# Changes to a minibinder against GldH

The target is the gliding motility lipoprotein GldH from a Flavobacteriales bacterium.

Target sequence: MLKSFLVAVILIAFQSVYGQSTEDWITHFTNDDIRISVRRSDCHYPEKGVHNAYLLFRLENLTDSHLSVAYDLQRAYNGKASNPDTNGFSFELEPGEEIASDCDHLQDGLHLFIKMLEPKGKSILSGFELIDLTINGKNIAR

Starting binder sequence: DKDRIIDVAFKDSDSGDIEVYPTDDPNTLIVTSDGKTTTAKLDPDEKISDNTLFFTYIDKDGKERRLQVHRIN

Co-folded model of the target and the binder:
């Protein structure tokens, strides 16, 4: 079975041990104006020896007008709040525009570190919230 | 404001206990390893994001060590 062994060896040599793994988008918040979605993505950067899970965010302007979006991104690791003193983000979305982080572009306010996949770290994201969500300068009751 | 360190690991196969502390300079960390305390400097060309960064220090044997650092800025 030399051909079968050679094929297996070639597949191992050309397959990334750490292929990207991305879950589907899950709606976190939506109203008439905006949809905010999240998903886990396992991001691998083999040239840097980095293998991390990230929580990725997507913002969608559901209107035919310009939308200004702002929030503070709160988070907890290992059950403990881990927030800096200033933690606000803002985004400007054209009509119908969506913006999202992905593994190749981790945008500020549109991602959170979940955990190290390899090497194993000591921390895991245990919770997050968008605080003071504001659309066009108006706080959104949630 | 000092950054908060969420997690840290060595990039290479070498490992050991490591303690990392922020300073008033976001480009500098204090590292304690093998009973020696020194500074680590940010490698600005290697970052993955503003929250996943790499720092370099010189260990007690004069060898360059590289750290993956997760922090909130």
């Amino acid at each position: 079975m030399l051909k079968s062994f050679l094929v297996a060896v070639i597949l191992i040599a050309f397959q990334s041990v750490y292929g990207q793994s991305t879950e589907d988008w899950i709606t976190h918040f939506t109203n008439d104006d905006i949809r905010i979605s999240v998903r886990r993505s396992d991001c691998h950067y083999p040239e840097k020896g980095v293998h991390n899970a990230y929580l990725l965010f997507r913002l969608e302007n559901l209107t035919d007008s310009h939308l200004s979006v702002a929030y503070d991104l709160q988070r907890a690791y290992n059950g403990k709040a881990s927030n800096p003193d200033t933690n606000g983000f803002s985004f400007e979305l054209e009509p119908g525009e969506e913006i999202a982080s992905d593994c190749d572009h981790l945008q500020d306010g549109l991602h959170l570190f979940i955990k190290m996949l390899e090497p194993k770290g000591k921390s895991i994201l245990s919770g997050f919230e968008l605080i003071d969500l504001t659309i066009n300068g108006k706080n959104i009751a949630r | 404001d000092k950054d908060r360190i969420i997690d840290v690991a060595f990039k290479d196969s070498d490992s050991g206990d490591i303690e990392v502390y922020p300073t008033d300079d976001p480009n500098t960390l204090i590292v304690t390893s093998d009973g020696k305390t020194t500074t680590a400097k940010l490698d600005p060309d290697e970052k993955i994001s503003d929250n996943t960064l790499f720092f370099t220090y010189i260990d007690k044997d004069g060898k360059e060590r590289r750290l993956q650092v997760h922090r909130i800025n």

All structures and effects on binding come from computed models of the complex, and none is measured.

## D1L and E46F

The binder's Asp1 sits near the like-charged target Asp85, and its loop residue Glu46 forms a salt bridge with target Lys48. Adding D1L and E46F should make binding weaker, according to the prediction.

Leu1 only grazes Asp85, while Phe46 rests against Lys48 with no charge to pair with it. Losing the salt bridge may cost more than easing the repulsion gains, though this mutant cannot separate the two.

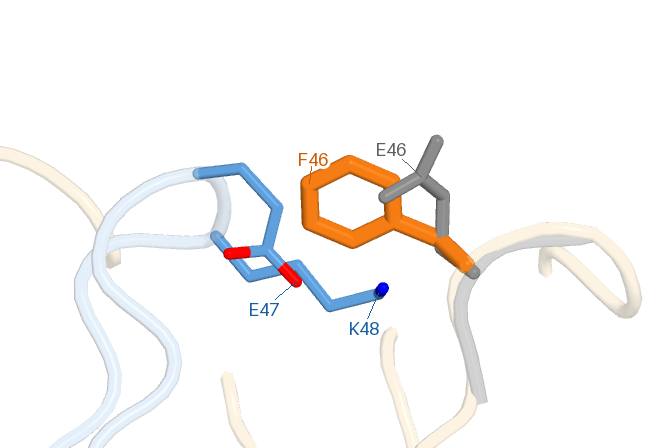
E46F beside target Glu47 and Lys48, with the old side chain gray, the new one orange and target residues blue. Dashes in these pictures mark polar contacts in a single prediction; a bond that most other predictions lack is treated as absent in the text.

## H70R

His70, in the binder's sixth strand, packs against target Phe113 and Met116. Under H70R, predicted affinity goes down sharply.

The mutant has no reliable docked structure to inspect. A long, charged arginine is probably a poor substitute for a compact ring on this nonpolar patch.

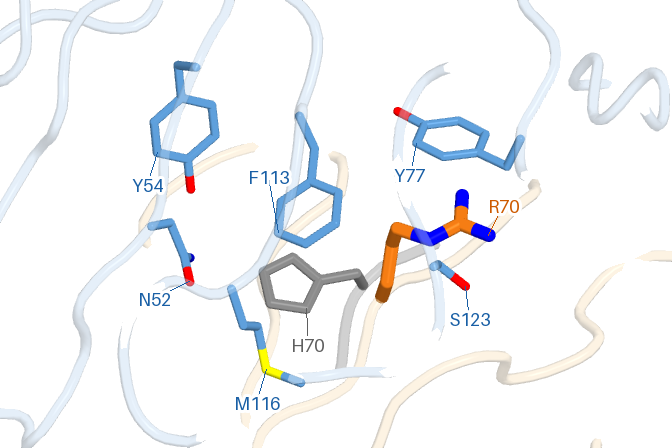
H70R with target residues including Phe113 and Met116.

## E46L

This mutant alters only the binder's Glu46, the salt-bridge partner of target Lys48. Once E46L is in the sequence, affinity is expected to be lower.

Leu46 packs against Lys48, and binder Lys47 gains a backbone hydrogen bond to the same residue. Binder Phe54 loses touch with Lys48, and binder Asp1 no longer lies close to target Asp85. Nonpolar contact with the lysine apparently cannot replace the charge pair.

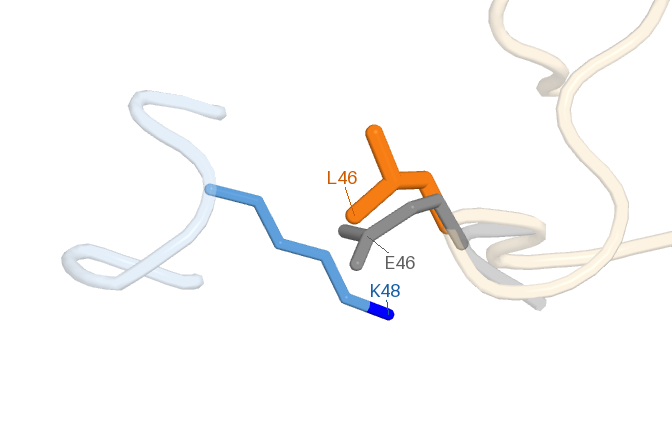
E46L next to target Lys48.

## I48E

The binder's loop residue Ile48 lies against target Tyr45, Lys48 and Val50. Per the model, binding after I48E moves steeply downward relative to the working design.

The placement of the binder becomes uncertain. Although a lysine is nearby, this site probably calls for hydrophobic packing, and a carboxylate would give up favorable contacts with water to sit there.

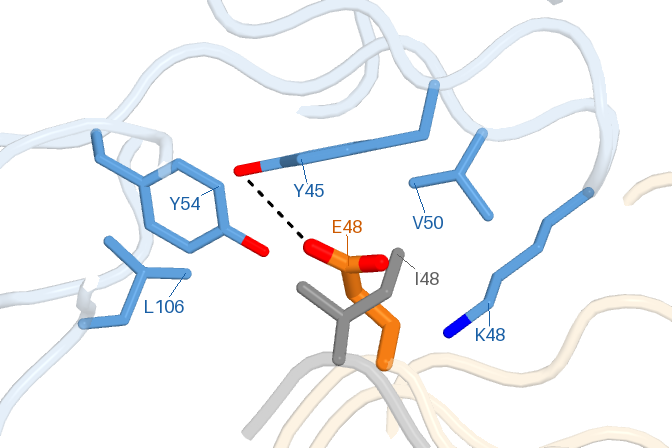
I48E with target residues including Tyr45, Lys48 and Val50.

## S13G

Ser13 is in a binder loop and makes no consistent contact with the target. Due to S13G, the modelled interaction is reinforced, and this mutant becomes the working design.

Gly13 makes no consistent contact either, so the interface does not explain the gain. Glycine allows backbone angles that other residues disfavor, which might suit the loop.

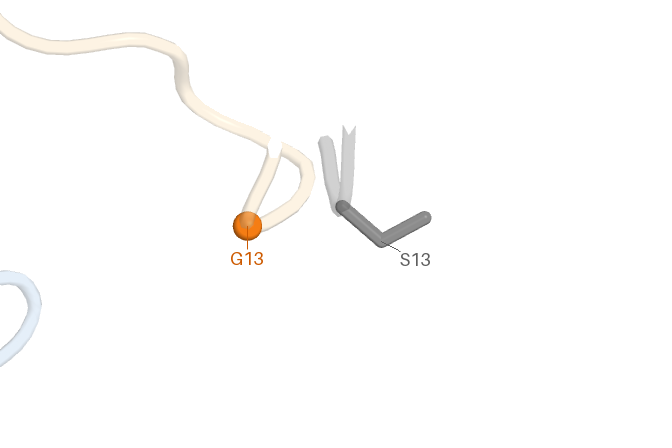
S13G, with no target residue near enough to be drawn.

## I6F and Q68L

In the binder's first strand, Ile6 packs against target Tyr77 and Phe113 and makes a backbone hydrogen bond to Ser123. In its sixth strand, Gln68 touches target Val50 and hydrogen-bonds to Asn52. Adding I6F and Q68L is predicted to make binding much weaker.

The model cannot settle on a convincing complex. Phenylalanine may be too bulky for the space, and leucine cannot make a side-chain hydrogen bond, so either change could be responsible.

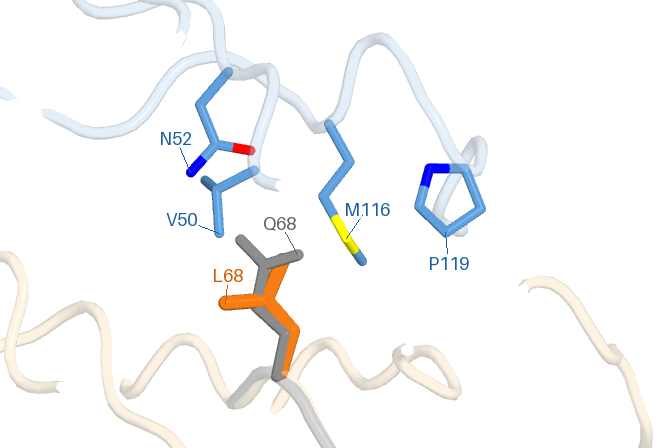
Q68L near target Val50, Asn52, Met116 and Pro119.

## N51E

The binder's loop residue Asn51 just brushes target Asp108 and His111. Under N51E, computed affinity goes up, and the change joins the working design.

Glu51 forms a salt bridge with target Arg75, and binder Ser49 gains a hydrogen bond to target His111. These interactions seem to outweigh the new acid's proximity to target Asp85.

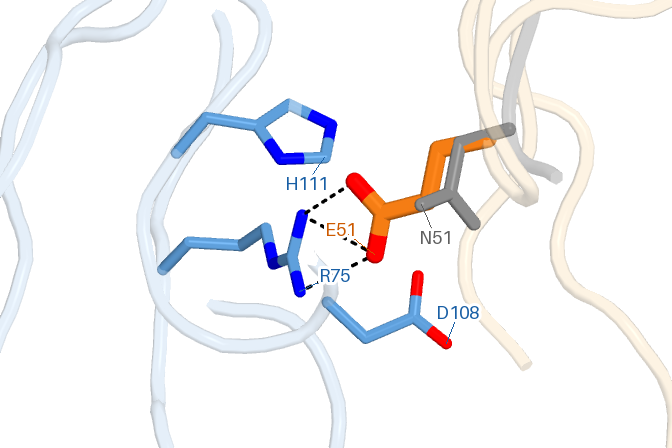
N51E with target Arg75, Asp108 and His111.

## I6D

Binder Ile6 rests on the rings of target Tyr77 and Phe113, with its backbone hydrogen-bonded to Ser123. Once I6D is in the sequence, predicted affinity is far lower.

Asp6 loses those contacts and instead forms a salt bridge with target Lys122, which now also lies near the like-charged binder Arg4. Binder Asp7 gains a hydrogen bond to target Ser123 but leaves Gly121, binder Ala9 meets target Pro119, and binder Ile72 leaves target Arg75. The new charge pair appears to be a poor trade for hydrophobic packing that holds the strand in place.

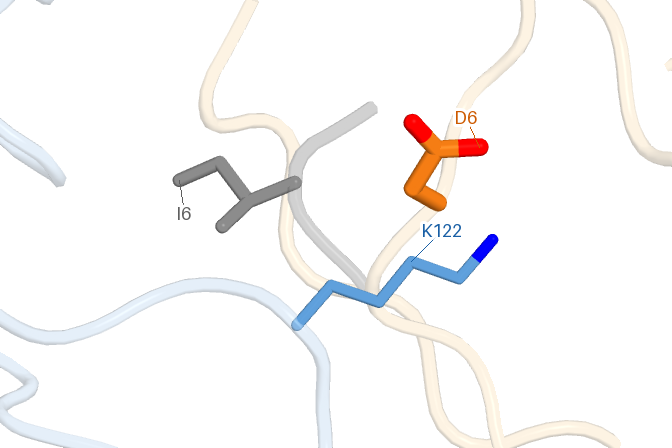
I6D and target Lys122, with the old binder superimposed on the new pose.

## R4I and A9G

Both positions are in the binder's first strand, where Arg4 touches target Ser82 and Ala9 touches target Met116. Per the model, binding after R4I and A9G moves upward, and both are carried forward.

Ile4 spreads across target Ser82, Asn83 and Pro84. Gly9 hardly reaches Met116, but binder Gln68 now packs against that methionine, and binder Asp7 against target Phe113. Broader packing by a strand-favoring isoleucine is a plausible reason, although the two changes are not tested apart.

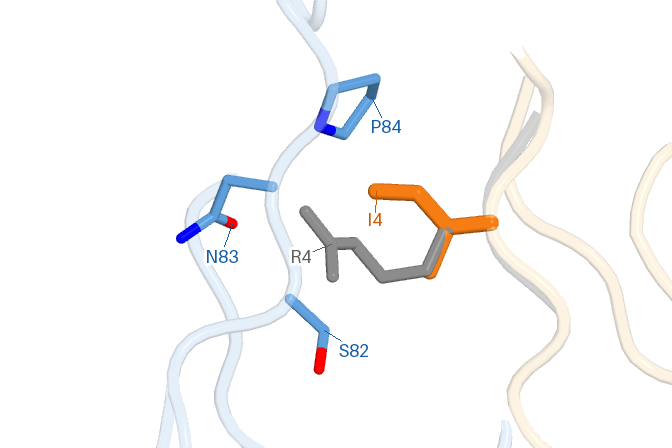
R4I against target Ser82, Asn83 and Pro84.

## E46F and F54G

Binder Glu46 pairs with target Lys48, while Phe54, in the binder's fifth strand, covers target Lys48 and Val50. Due to E46F and F54G, the predicted interaction is undermined.

Phe46 now packs against both target residues, Gly54 has no lasting contact, and binder Asp7 loses a contact with target Met116. Supplying the ring from the loop instead of the strand seems not to repay the loss of the salt bridge and the original packing.

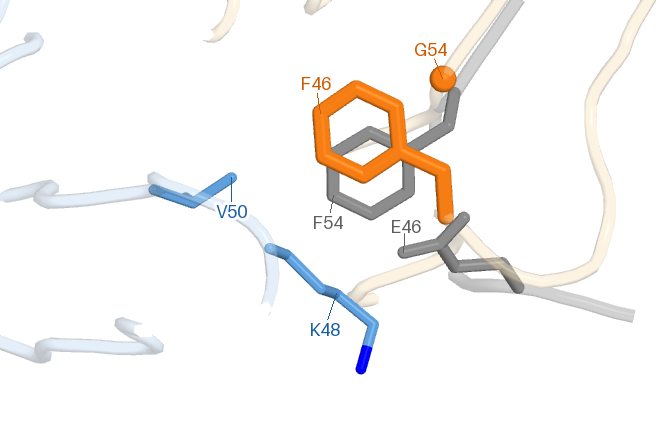
E46F and F54G near target Lys48 and Val50.

## K11V, L29V, D45K and E46D

The binder's loop residue Lys11 packs against target Lys48 and hydrogen-bonds to its backbone, and binder Glu46 pairs with that lysine's charge. Binder Leu29, in the third strand, and Asp45, in a loop, have no regular target contact. Adding these four changes should make binding tighter in the model, and all enter the working design.

Val11 settles against target Gly49, the shorter Asp46 keeps the salt bridge, and Val29 and Lys45 stay off the interface. Removing a positive side chain from beside target Lys48 may help, but no single change can be credited.

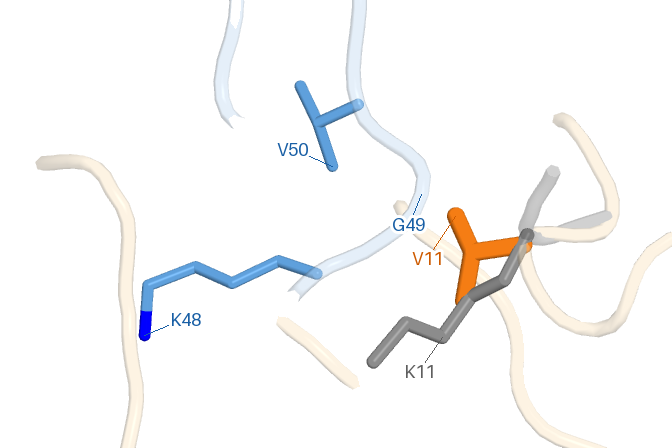
K11V with target Lys48, Gly49 and Val50.

## D7E and I18R

Asp7, in the binder's first strand, touches target Phe113, Met116, Gly121, Lys122 and Ser123, and hydrogen-bonds to the backbone of the last two. The binder's loop residue Ile18 skims Lys122. Under D7E and I18R, modelled affinity goes down, and neither is kept.

Glu7 retains the hydrogen bonds but stops packing against Lys122, Arg18 finds no stable partner, and binder His70 loses target Met116. The longer acid may fit less snugly, or arginine may be unwelcome near Lys122.

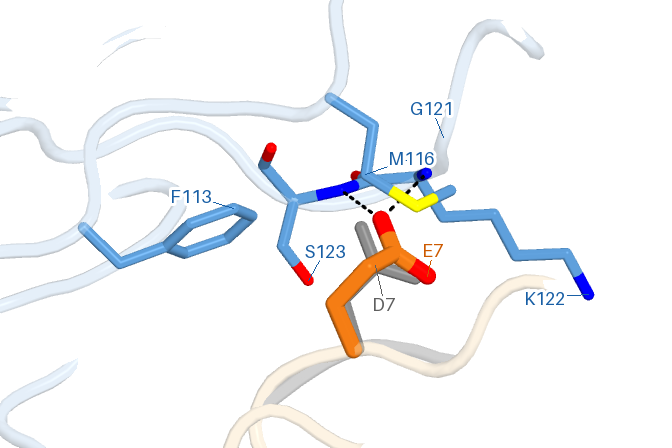
D7E among target Phe113, Met116, Gly121, Lys122 and Ser123.

## G9H, I18Q, Q68L and I72Q

Binder Gly9 and Ile18 lightly touch target Met116 and Lys122, respectively. In the binder's sixth strand, Gln68 contacts target Val50 and Met116 and hydrogen-bonds to Asn52, while Ile72 packs against target Arg75 and Pro84. Once these changes are in the sequence, affinity is expected to be lower.

His9 reaches Met116 and Pro119 on the target, Gln18 disengages, and Leu68 keeps only Val50. Gln72 stays on Arg75 but exchanges Pro84 for a hydrogen bond to target Ser82. The binder also loses the contacts of its Ile4, Val11 and Ser49 with target Pro84, Gly49 and His111, respectively. These scattered losses probably outweigh the gains, with no one change clearly at fault.

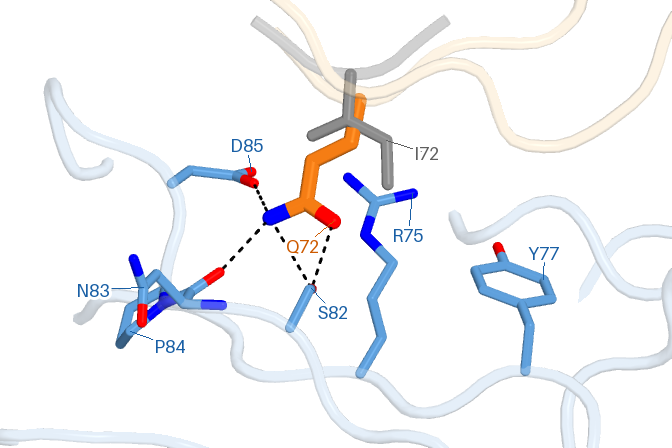
I72Q with target residues including Arg75, Ser82 and Pro84.

## D46F and Q68L

Binder Asp46 holds the salt bridge to target Lys48, and binder Gln68 hydrogen-bonds to target Asn52 while touching Val50 and Met116. Per the model, binding after D46F and Q68L falls far below that of the working design.

Phe46 and Leu68 pack against Lys48, Val50 and Met116 between them, but both polar interactions vanish. Binder Val11 also leaves target Gly49, and binder Ser49 loses its hydrogen bond to target His111. Packing alone seems insufficient where the target offers polar partners.

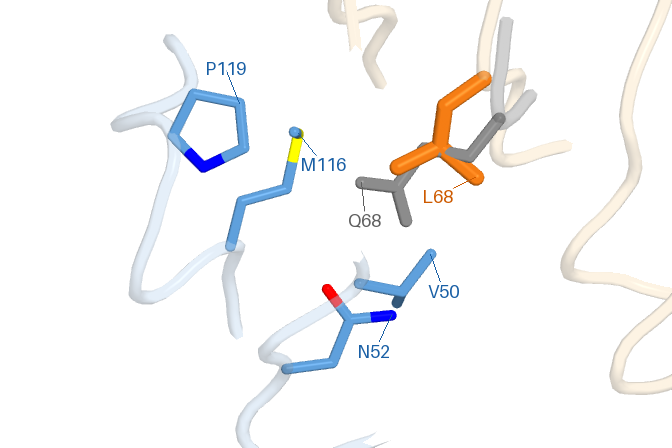
Q68L beside target Val50, Asn52, Met116 and Pro119.

## F54Y

The ring of binder Phe54 lies on target Lys48 and Val50. Due to F54Y, the computed interaction is undermined.

Tyr54 touches the same residues, so the contacts give no explanation. Its hydroxyl may be partly buried without a hydrogen-bond partner.

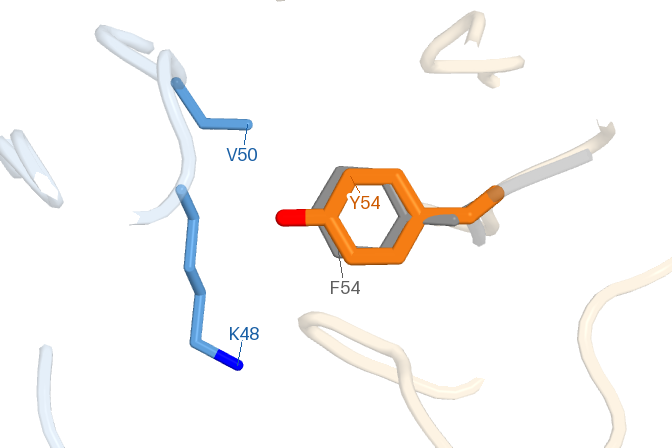
F54Y against target Lys48 and Val50.

## I4R, V11K, D46E and E51N

These changes restore four starting residues. In the working design, Ile4 covers target Ser82 through Pro84, Val11 touches target Gly49, and Asp46 and Glu51 pair with target Lys48 and Arg75. Adding the reversions is predicted to make binding much weaker.

Arg4 only skims target Ala81 through Asn83, Lys11 returns to target Lys48, and Glu46 keeps its salt bridge. Asn51 gives up Arg75 for a glancing contact with target His111, and binder Gln68 loses target Met116. The missing Arg75 bridge likely contributes, since N51E helps on its own, and thinner packing at position 4 may add to the drop.

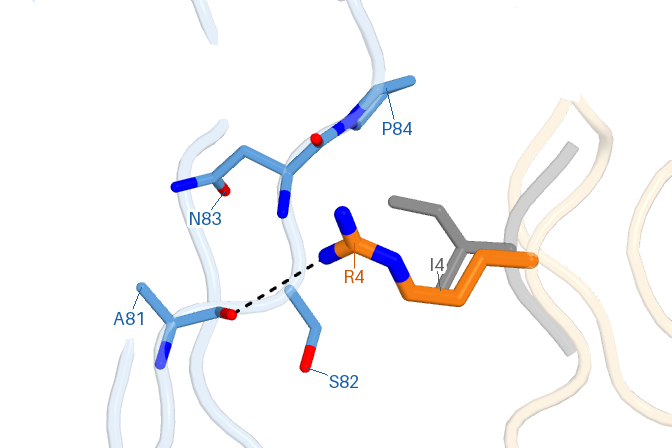
I4R near target Ala81, Ser82, Asn83 and Pro84.

## The resulting design

The best design overall carries R4I, A9G, K11V, S13G, L29V, D45K, E46D and N51E. It is predicted to bind far better than the starting binder, with a confidently modelled interface.

Final binder sequence: DKDIIIDVGFVDGDSGDIEVYPTDDPNTVIVTSDGKTTTAKLDPKDKISDETLFFTYIDKDGKERRLQVHRIN

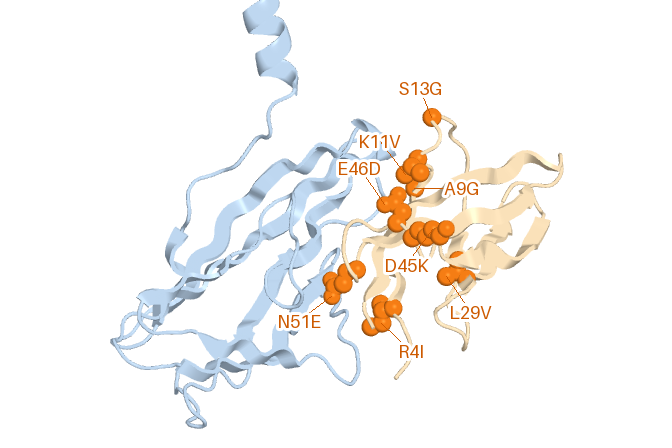
The final complex, with the target pale blue, the binder pale orange and side chains that differ from the start as orange spheres.

## What GldH wants from a binder

The predictions favor nonpolar packing combined with well-placed acids. Binder Ile6 suits target Tyr77 and Phe113, Ile48 suits Tyr45 and Lys48, Phe54 suits Lys48 and Val50, and His70 suits Phe113 and Met116. Binder Ile4 and Ile72 cover the area around target Pro84, though they are only changed alongside other positions.

Binder position 46 favors aspartate or glutamate opposite target Lys48, and position 51 favors glutamate opposite target Arg75. Binder Asp7 and Gln68 also look worth keeping for their hydrogen bonds to the target's Lys122–Ser123 backbone and to Asn52. Every mutant containing Q68L loses predicted affinity, but none tests it alone.

The models argue against an acid at binder position 6 or 48, arginine at 70, tyrosine at 54, and a hydrophobic residue at 46. A new salt bridge appears to help when it adds to existing packing, as at position 51, and to be poor compensation when it replaces that packing, as at position 6.